A binder for this site on a bacterial HTH arsR-type domain-containing protein faces a mixed chemical problem. The surface combines a largely nonpolar loop with exposed backbone groups, acidic helices and a strand bearing aromatic rings, and any polar group that is covered needs a partner to replace its water.

Target sequence: MELNEKLFKALANKTRLEILRWLKDPENEIHVPTCVPISEEIKDYGGVCVSDLVNQSGLAQSTVSSYLNLLVEADLLIAVRHGKWTFYRRNEVAIQKLGALIKEEL

The starting design, a helical minibinder of 72 residues: GKEEEIKEALREENSKLFLKLSPENKKKARAKIAKLAEKHGNPDESPIHGNQLTLDELIEIRKEMLDAIEKQ

Backbone model:
């Protein structure tokens, strides 16, 4: 994790910031009706699926997938694959380091 | 509409029923939902969501979960 243009560009979007906030406490922040509870999805797969974030945000799947890729490339999210599906969670170590870097370098 | 509201209610009820399943029956339910979702689904979506399932498919899953809970 370094303070660079790529990182700040990844953060410079309202929905991408909301994704980070929702994934901080997804069981309480994500309000979509699913056949399997969000808590079980996180327990079993280590993250939240793209379709939960699509439904929560109301955006197109391609837009949400693009946003998630930007956040993963910036080291803010971790992508976990299970078969053909991908699940996302916050990179808490990197996000804590980001806060420390902002304090020390800016 | 009315049908979409019924589907949302069934997804929520299925979510509650899922929590009552044994670990083995949770595994079976996930596989069933995934198999049904493949008929409608995008490969990049989670099979556990149920958004793409028809009303009849949601009712089928509900019935199977209820039957499984009764036998546990």
């Amino acid at each position: 994790m370094e303070l660079n243009e790529k990182l700040f560009k990844a953060l410079a979007n309202k929905t991408r910031l909301e994704i980070l906030r929702w994934l901080k406490d997804p069981e309480n922040e994500i309000h979509v009706p699913t056949c399997v509870p969000i808590s079980e999805e996180i327990k079993d797969y280590g993250g939240v699926c793209v379709s939960d974030l699509v439904n929560q945000s109301g955006l197109a799947q391609s837009t949400v997938s693009s946003y998630l890729n930007l956040l993963v490339e910036a080291d803010l999210l971790i992508a976990v694959r299970h078969g053909k599906w991908t699940f996302y969670r916050r990179n808490e170590v990197a996000i804590q380091k980001l806060g420390a870097l902002i304090k020390e370098e800016l | 509409g009315k049908e979409e509201e019924i589907k949302e209610a069934l997804r929520e009820e299925n979510s509650k029923l899922f929590l009552k399943l044994s670990p083995e029956n949770k595994k079976k339910a996930r596989a069933k939902i995934a198999k049904l979702a493949e008929k409608h689904g995008n490969p990049d979506e989670s099979p556990i969501h149920g958004n793409q399932l028809t009303l009849d498919e949601l009712i089928e899953i509900r019935k199977e979960m209820l039957d499984a809970i009764e036998k546990q």

All structures and effects on binding here are computed predictions, presumably reasonable but never measured. Each candidate is built on and compared with the baseline, the best design so far.

The predicted affinity class for R11Q+P43G is unaltered. Binder Gln11 still lies against target Pro33, Thr34 and Cys35 but lacks the arginine's hydrogen bond to the Pro33 backbone, while binder Gly43 gives up a backbone hydrogen bond to target Trp85. Neither bond appears essential, and the baseline stays.

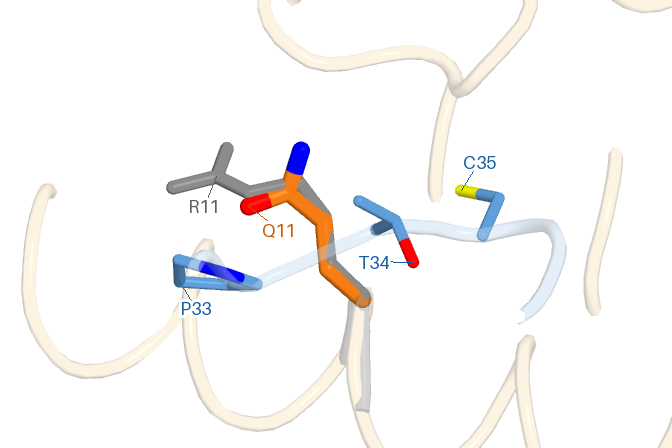
R11Q is shown with the old side chain gray, the new one orange, and target Pro33, Thr34 and Cys35 blue. These views use one predicted model apiece and draw its polar contacts as dashes; the text goes by what most predictions agree on, which may be fewer bonds.

Set against the baseline, L19R+E45K+L58I is predicted to bind less well. Binder Leu19 originally rests on target Pro37, and the backbone of binder Glu45 bonds to target Trp85. Charging a nonpolar contact may be costly, but the candidate has no reliable pose to interpret.

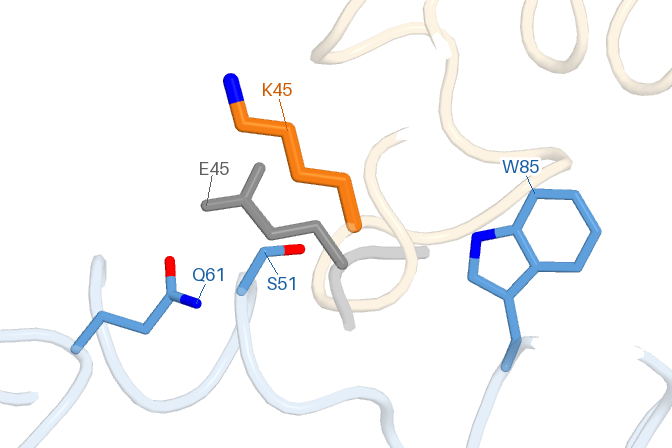
E45K is shown with target Ser51, Gln61 and Trp85.

F18Y+I33V+H49D is modelled as affinity-reducing, and its placement is uncertain. The replaced binder His49 hydrogen-bonds to target Asp52, so an aspartate could set like charges together, although its effect cannot be separated from the other substitutions.

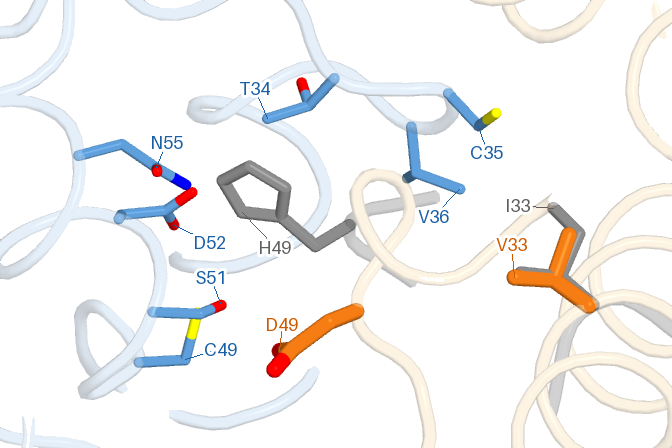
H49D and I33V are laid onto the earlier pose, near target Cys35, Val36 and Asp52.

For E12P+P43R, computed affinity declines from the baseline, and no clear binding mode emerges. Proline may distort the binder's first helix where Glu12 meets target Pro33, and the arginine brings positive charge near target Lys84.

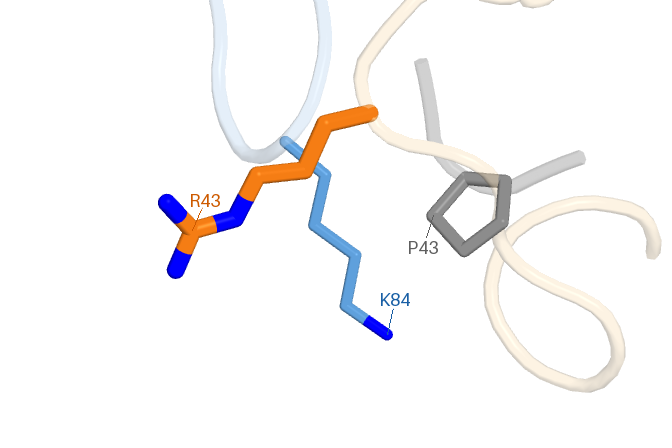
P43R is shown with target Lys84.

Predicted affinity is compromised in R11D+A34P+P47T, which cannot be placed with confidence. It replaces binder Arg11 and Pro47, which touch the target loop and Trp85 respectively, and puts proline inside the second helix. Any of these could be responsible.

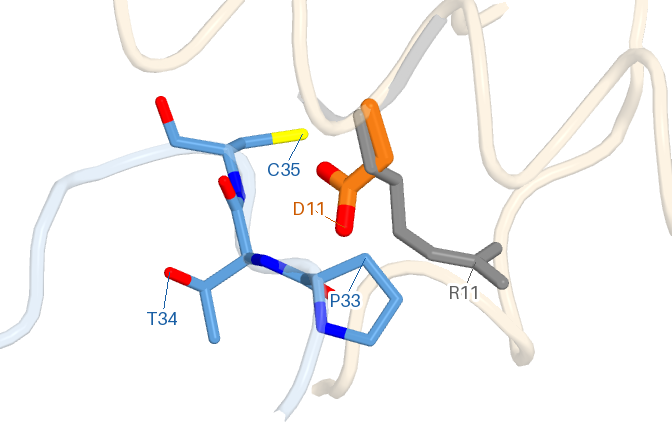
R11D is laid onto the earlier pose beside target Pro33, Thr34 and Cys35.

E8L+F18M is inferior to the baseline in modelled binding. Binder Glu8 originally touches target Pro33, and binder Phe18 covers target Val36, Pro37 and Glu40. Flexible methionine may replace that ring poorly, though no dependable pose confirms it.

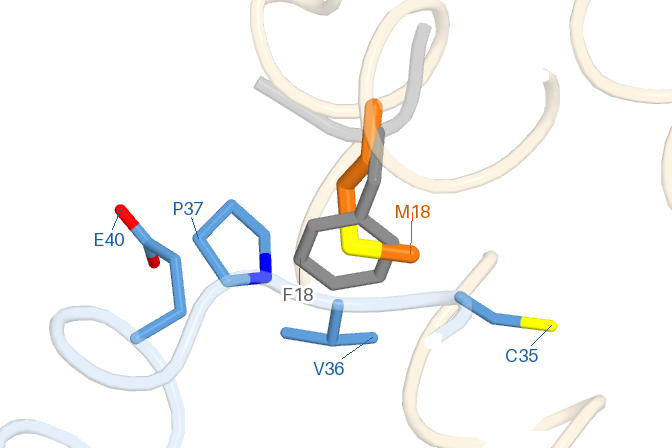
F18M is shown with target Val36, Pro37 and Glu40.

N14I+F18Y is predicted to be strongly affinity-enhancing and becomes the baseline. Binder Ile14 offers target Cys35 a nonpolar neighbor in place of an amide. Binder Tyr18 keeps the ring contacts and adds a hydrogen bond to target Glu40, even as binder Arg11 loses hold of target Pro33 and Thr34. Either substitution may contribute, and the earlier decline with F18Y probably reflects its companions.

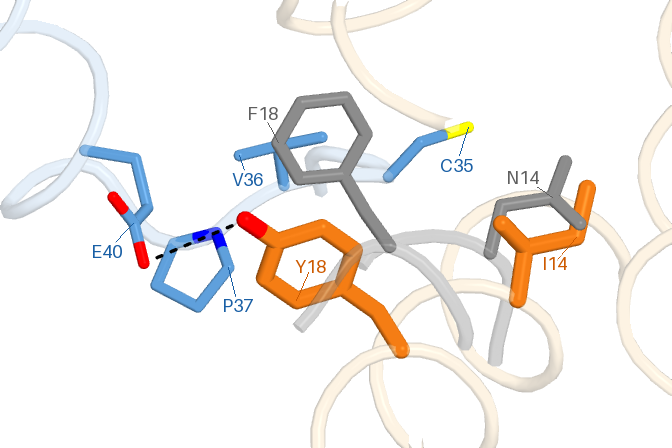
F18Y and N14I are shown with target Cys35, Val36, Pro37 and Glu40.

For I14N+Y18F+E57D, computed affinity falls far below the baseline, with no trustworthy pose. Binder Glu57 has no steady target contact, so undoing the isoleucine and tyrosine is the likelier cause.

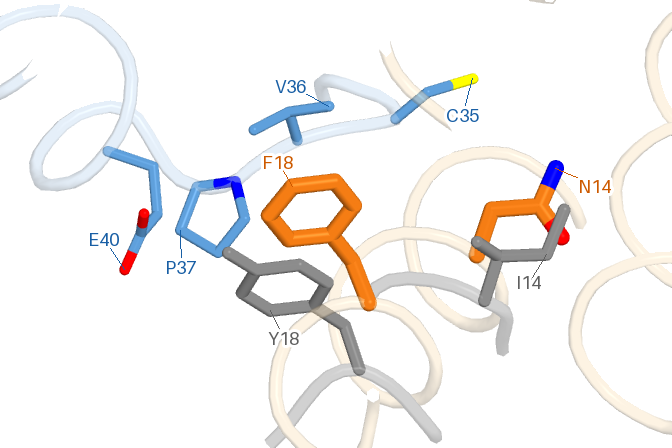
Y18F and I14N are shown with target Cys35, Val36, Pro37 and Glu40.

Y18R+D44E has compromised predicted affinity. Binder Arg18 forms a salt bridge with target Glu40 and still touches Val36, but leaves Pro37. Binder Glu44 preserves the aspartate's contacts and adds a backbone bond to target Val50. This suggests that charge pairing cannot replace the ring's coverage.

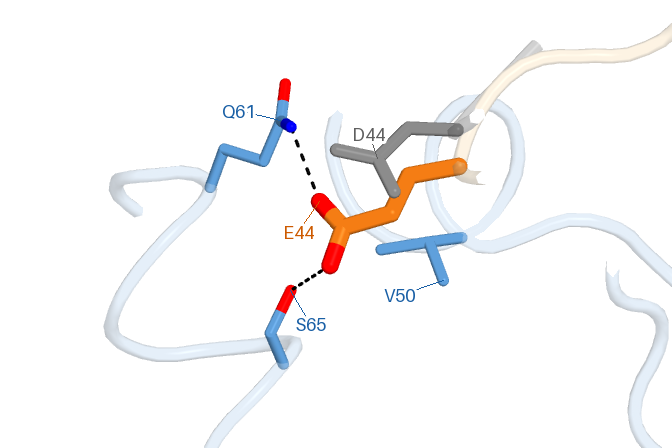
D44E is shown with target Val50, Gln61 and Ser65.

Compared with the baseline, R30K+A34V shows superior predicted binding and is carried forward. Binder Lys30 retains the arginine's salt bridges to target Glu40 and Asp44, while binder Val34 grazes target Tyr45. Elsewhere, binder Ile48 and His49 gain contacts with target Val36, so the benefit may come from how the interface settles.

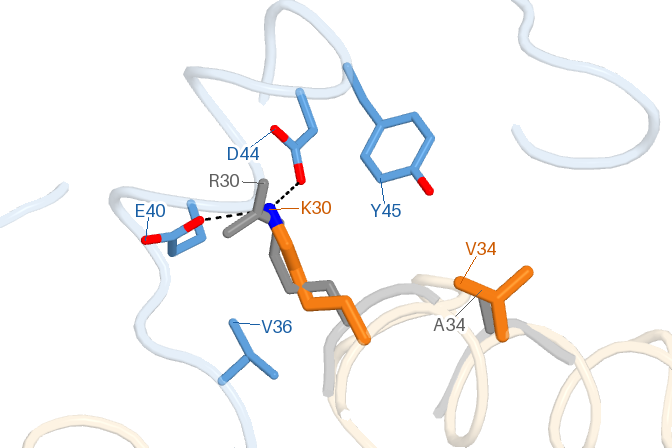
R30K and A34V are shown with target Val36, Glu40, Asp44 and Tyr45.

S15N+I48H+H49S is modelled as affinity-enhancing and becomes the baseline. Binder Asn15 hydrogen-bonds to the backbone of target Thr34, which serine only brushed. Binder His48 keeps the isoleucine's packing, reaches target Asp44, bonds to the target Glu41 backbone, and pairs its own backbone with target Cys35 and Val36. Binder Ser49 retains backbone pairing with Cys35 but surrenders hydrogen bonds to target Val36, Glu41 and Asp52. The combined gains apparently outweigh these losses.

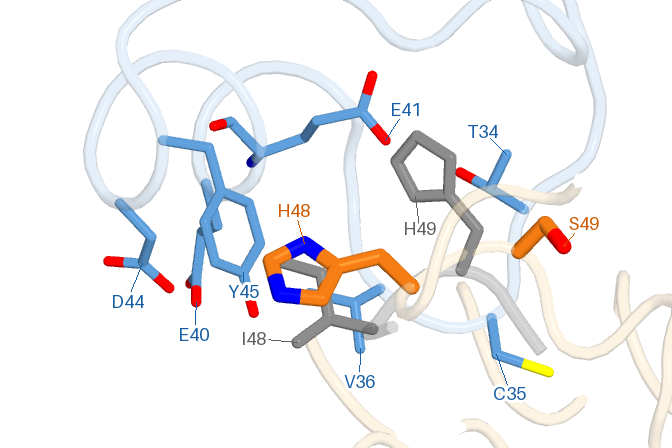
I48H and H49S are shown with target Thr34, Cys35, Val36, Glu41 and Tyr45.

E38D+E45K makes no clear departure from the baseline in computed affinity and is not retained. Binder Asp38 gains a salt bridge and a backbone bond to target Lys84, and binder Lys45 touches target Ser51 while keeping its backbone bond to Trp85. The added contacts bring no evident benefit, perhaps because water competes for them.

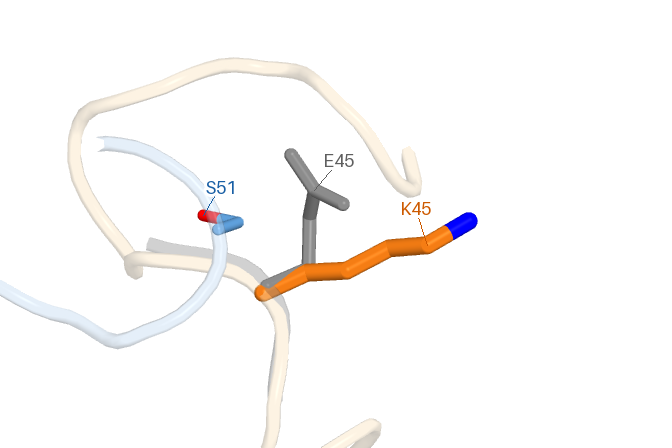
E45K is shown with target Ser51.

Predicted affinity for I33L+D44N is compromised. Binder residue 33 shifts from target Val36 to Cys35, while binder Asn44 keeps the backbone pairing with target Ser51 and adds contact with Val50. Poorer packing on Val36 is possible, but the contacts do not settle the cause.

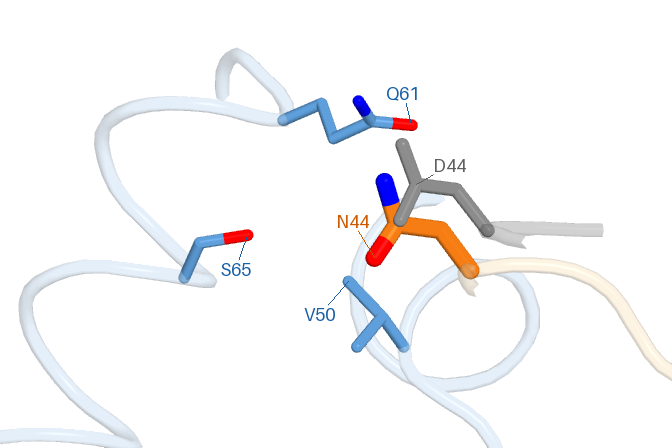
D44N is shown with target Val50, Gln61 and Ser65.

Against the baseline, K30N+G41Y is far inferior in modelled binding. Short, neutral binder Asn30 manages a hydrogen bond to target Asp44 but loses the salt bridges and the contact with target Val36. Binder Tyr41 leans on target Lys84, and binder Tyr18 loses its bond to target Glu40. Leaving the acidic patch without its countercharge is a plausible cause.

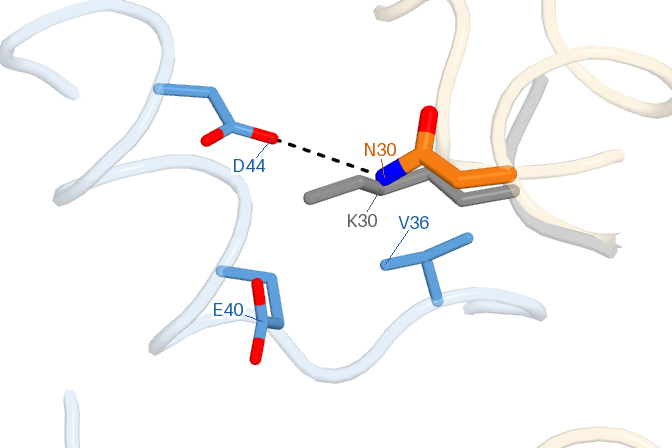
K30N is shown with target Val36, Glu40 and Asp44.

A37I+N51A is predicted to be strongly affinity-reducing. Before and after, binder positions 37 and 51 only skim target Trp85 and Asn55, respectively. Binder Asn42 loses a backbone bond to Trp85, but the contacts hardly explain so large a decline.

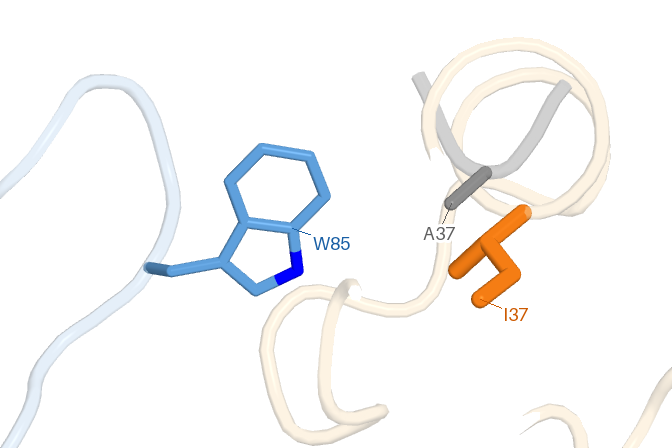
A37I is shown with target Trp85.

With R11E+Y18L, computed affinity drops steeply from the baseline. Binder Leu18 scarcely reaches target Val36 and Pro37 and cannot supply the tyrosine's bond to Glu40, while binder His48 loses its bond to target Glu41. Binder Glu11 still touches target Cys35, which points toward the missing tyrosine without excluding the charge reversal.

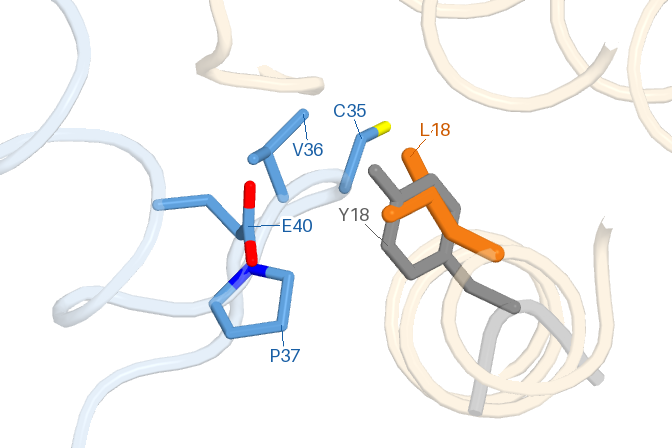
Y18L is shown with target Cys35, Val36, Pro37 and Glu40.

The predicted affinity class for I14V+P43A is unaltered, and the baseline stays. Binder Val14 and Ala43 preserve the contacts with target Cys35 and Lys84, respectively, so smaller nonpolar groups seem sufficient.

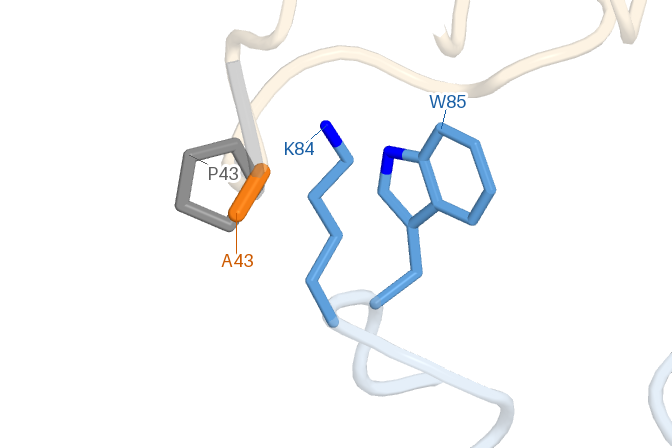
P43A is shown with target Lys84 and Trp85.

Set beside the baseline, E38W+S49V is predicted to bind far less well. Binder Trp38 stays against target Trp85 and adds contact with Lys84. Binder Val49 keeps its backbone pairing with target Cys35 but leaves Thr34, and binder Tyr18 and Pro47 lose, respectively, the bond to target Glu40 and the contact with target Phe87. Bulk or branching may displace the wider interface.

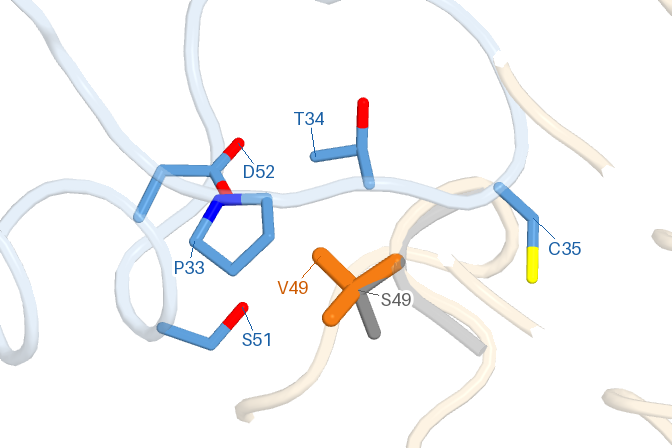
S49V is shown with target Thr34, Cys35, Ser51 and Asp52.

The best design carries N14I+S15N+F18Y+R30K+A34V+I48H+H49S. It is predicted to bind far better than the start, with a confidently modelled interface.

Final sequence: GKEEEIKEALREEINKLYLKLSPENKKKAKAKIVKLAEKHGNPDESPHSGNQLTLDELIEIRKEMLDAIEKQ

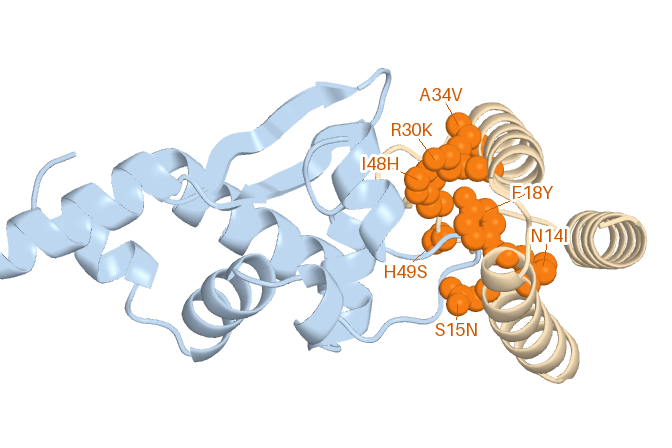
The final complex is shown with the target pale blue, the binder pale orange and the side chains that differ from the start as orange spheres.

The predictions favor a binder that covers the target loop from Pro33 to Pro37 while satisfying the neighboring acids, although every preference is inferred from combined substitutions. On the binder's helices, this means isoleucine or valine at 14 against target Cys35, asparagine at 15 for the Thr34 backbone, and isoleucine at 33 against Val36. Tyrosine at 18 supplies both a ring and a hydrogen bond to target Glu40, and a positive side chain at 30 pairs with target Glu40 and Asp44. In the binder's loop, the favored arrangement has His48 and a small polar Ser49 pairing with the target backbone, and Pro47 against target Tyr45, Trp85 and Phe87.

Binder position 43 tolerates small residues, and extra contacts with target Lys84 bring no predicted gain. The predictions disfavor candidates that remove the ring at 18 or the charge at 30, place an acid at 11 or 49, put proline in the contacting helices, or introduce bulky or branched groups at 37, 38, 41 or 49.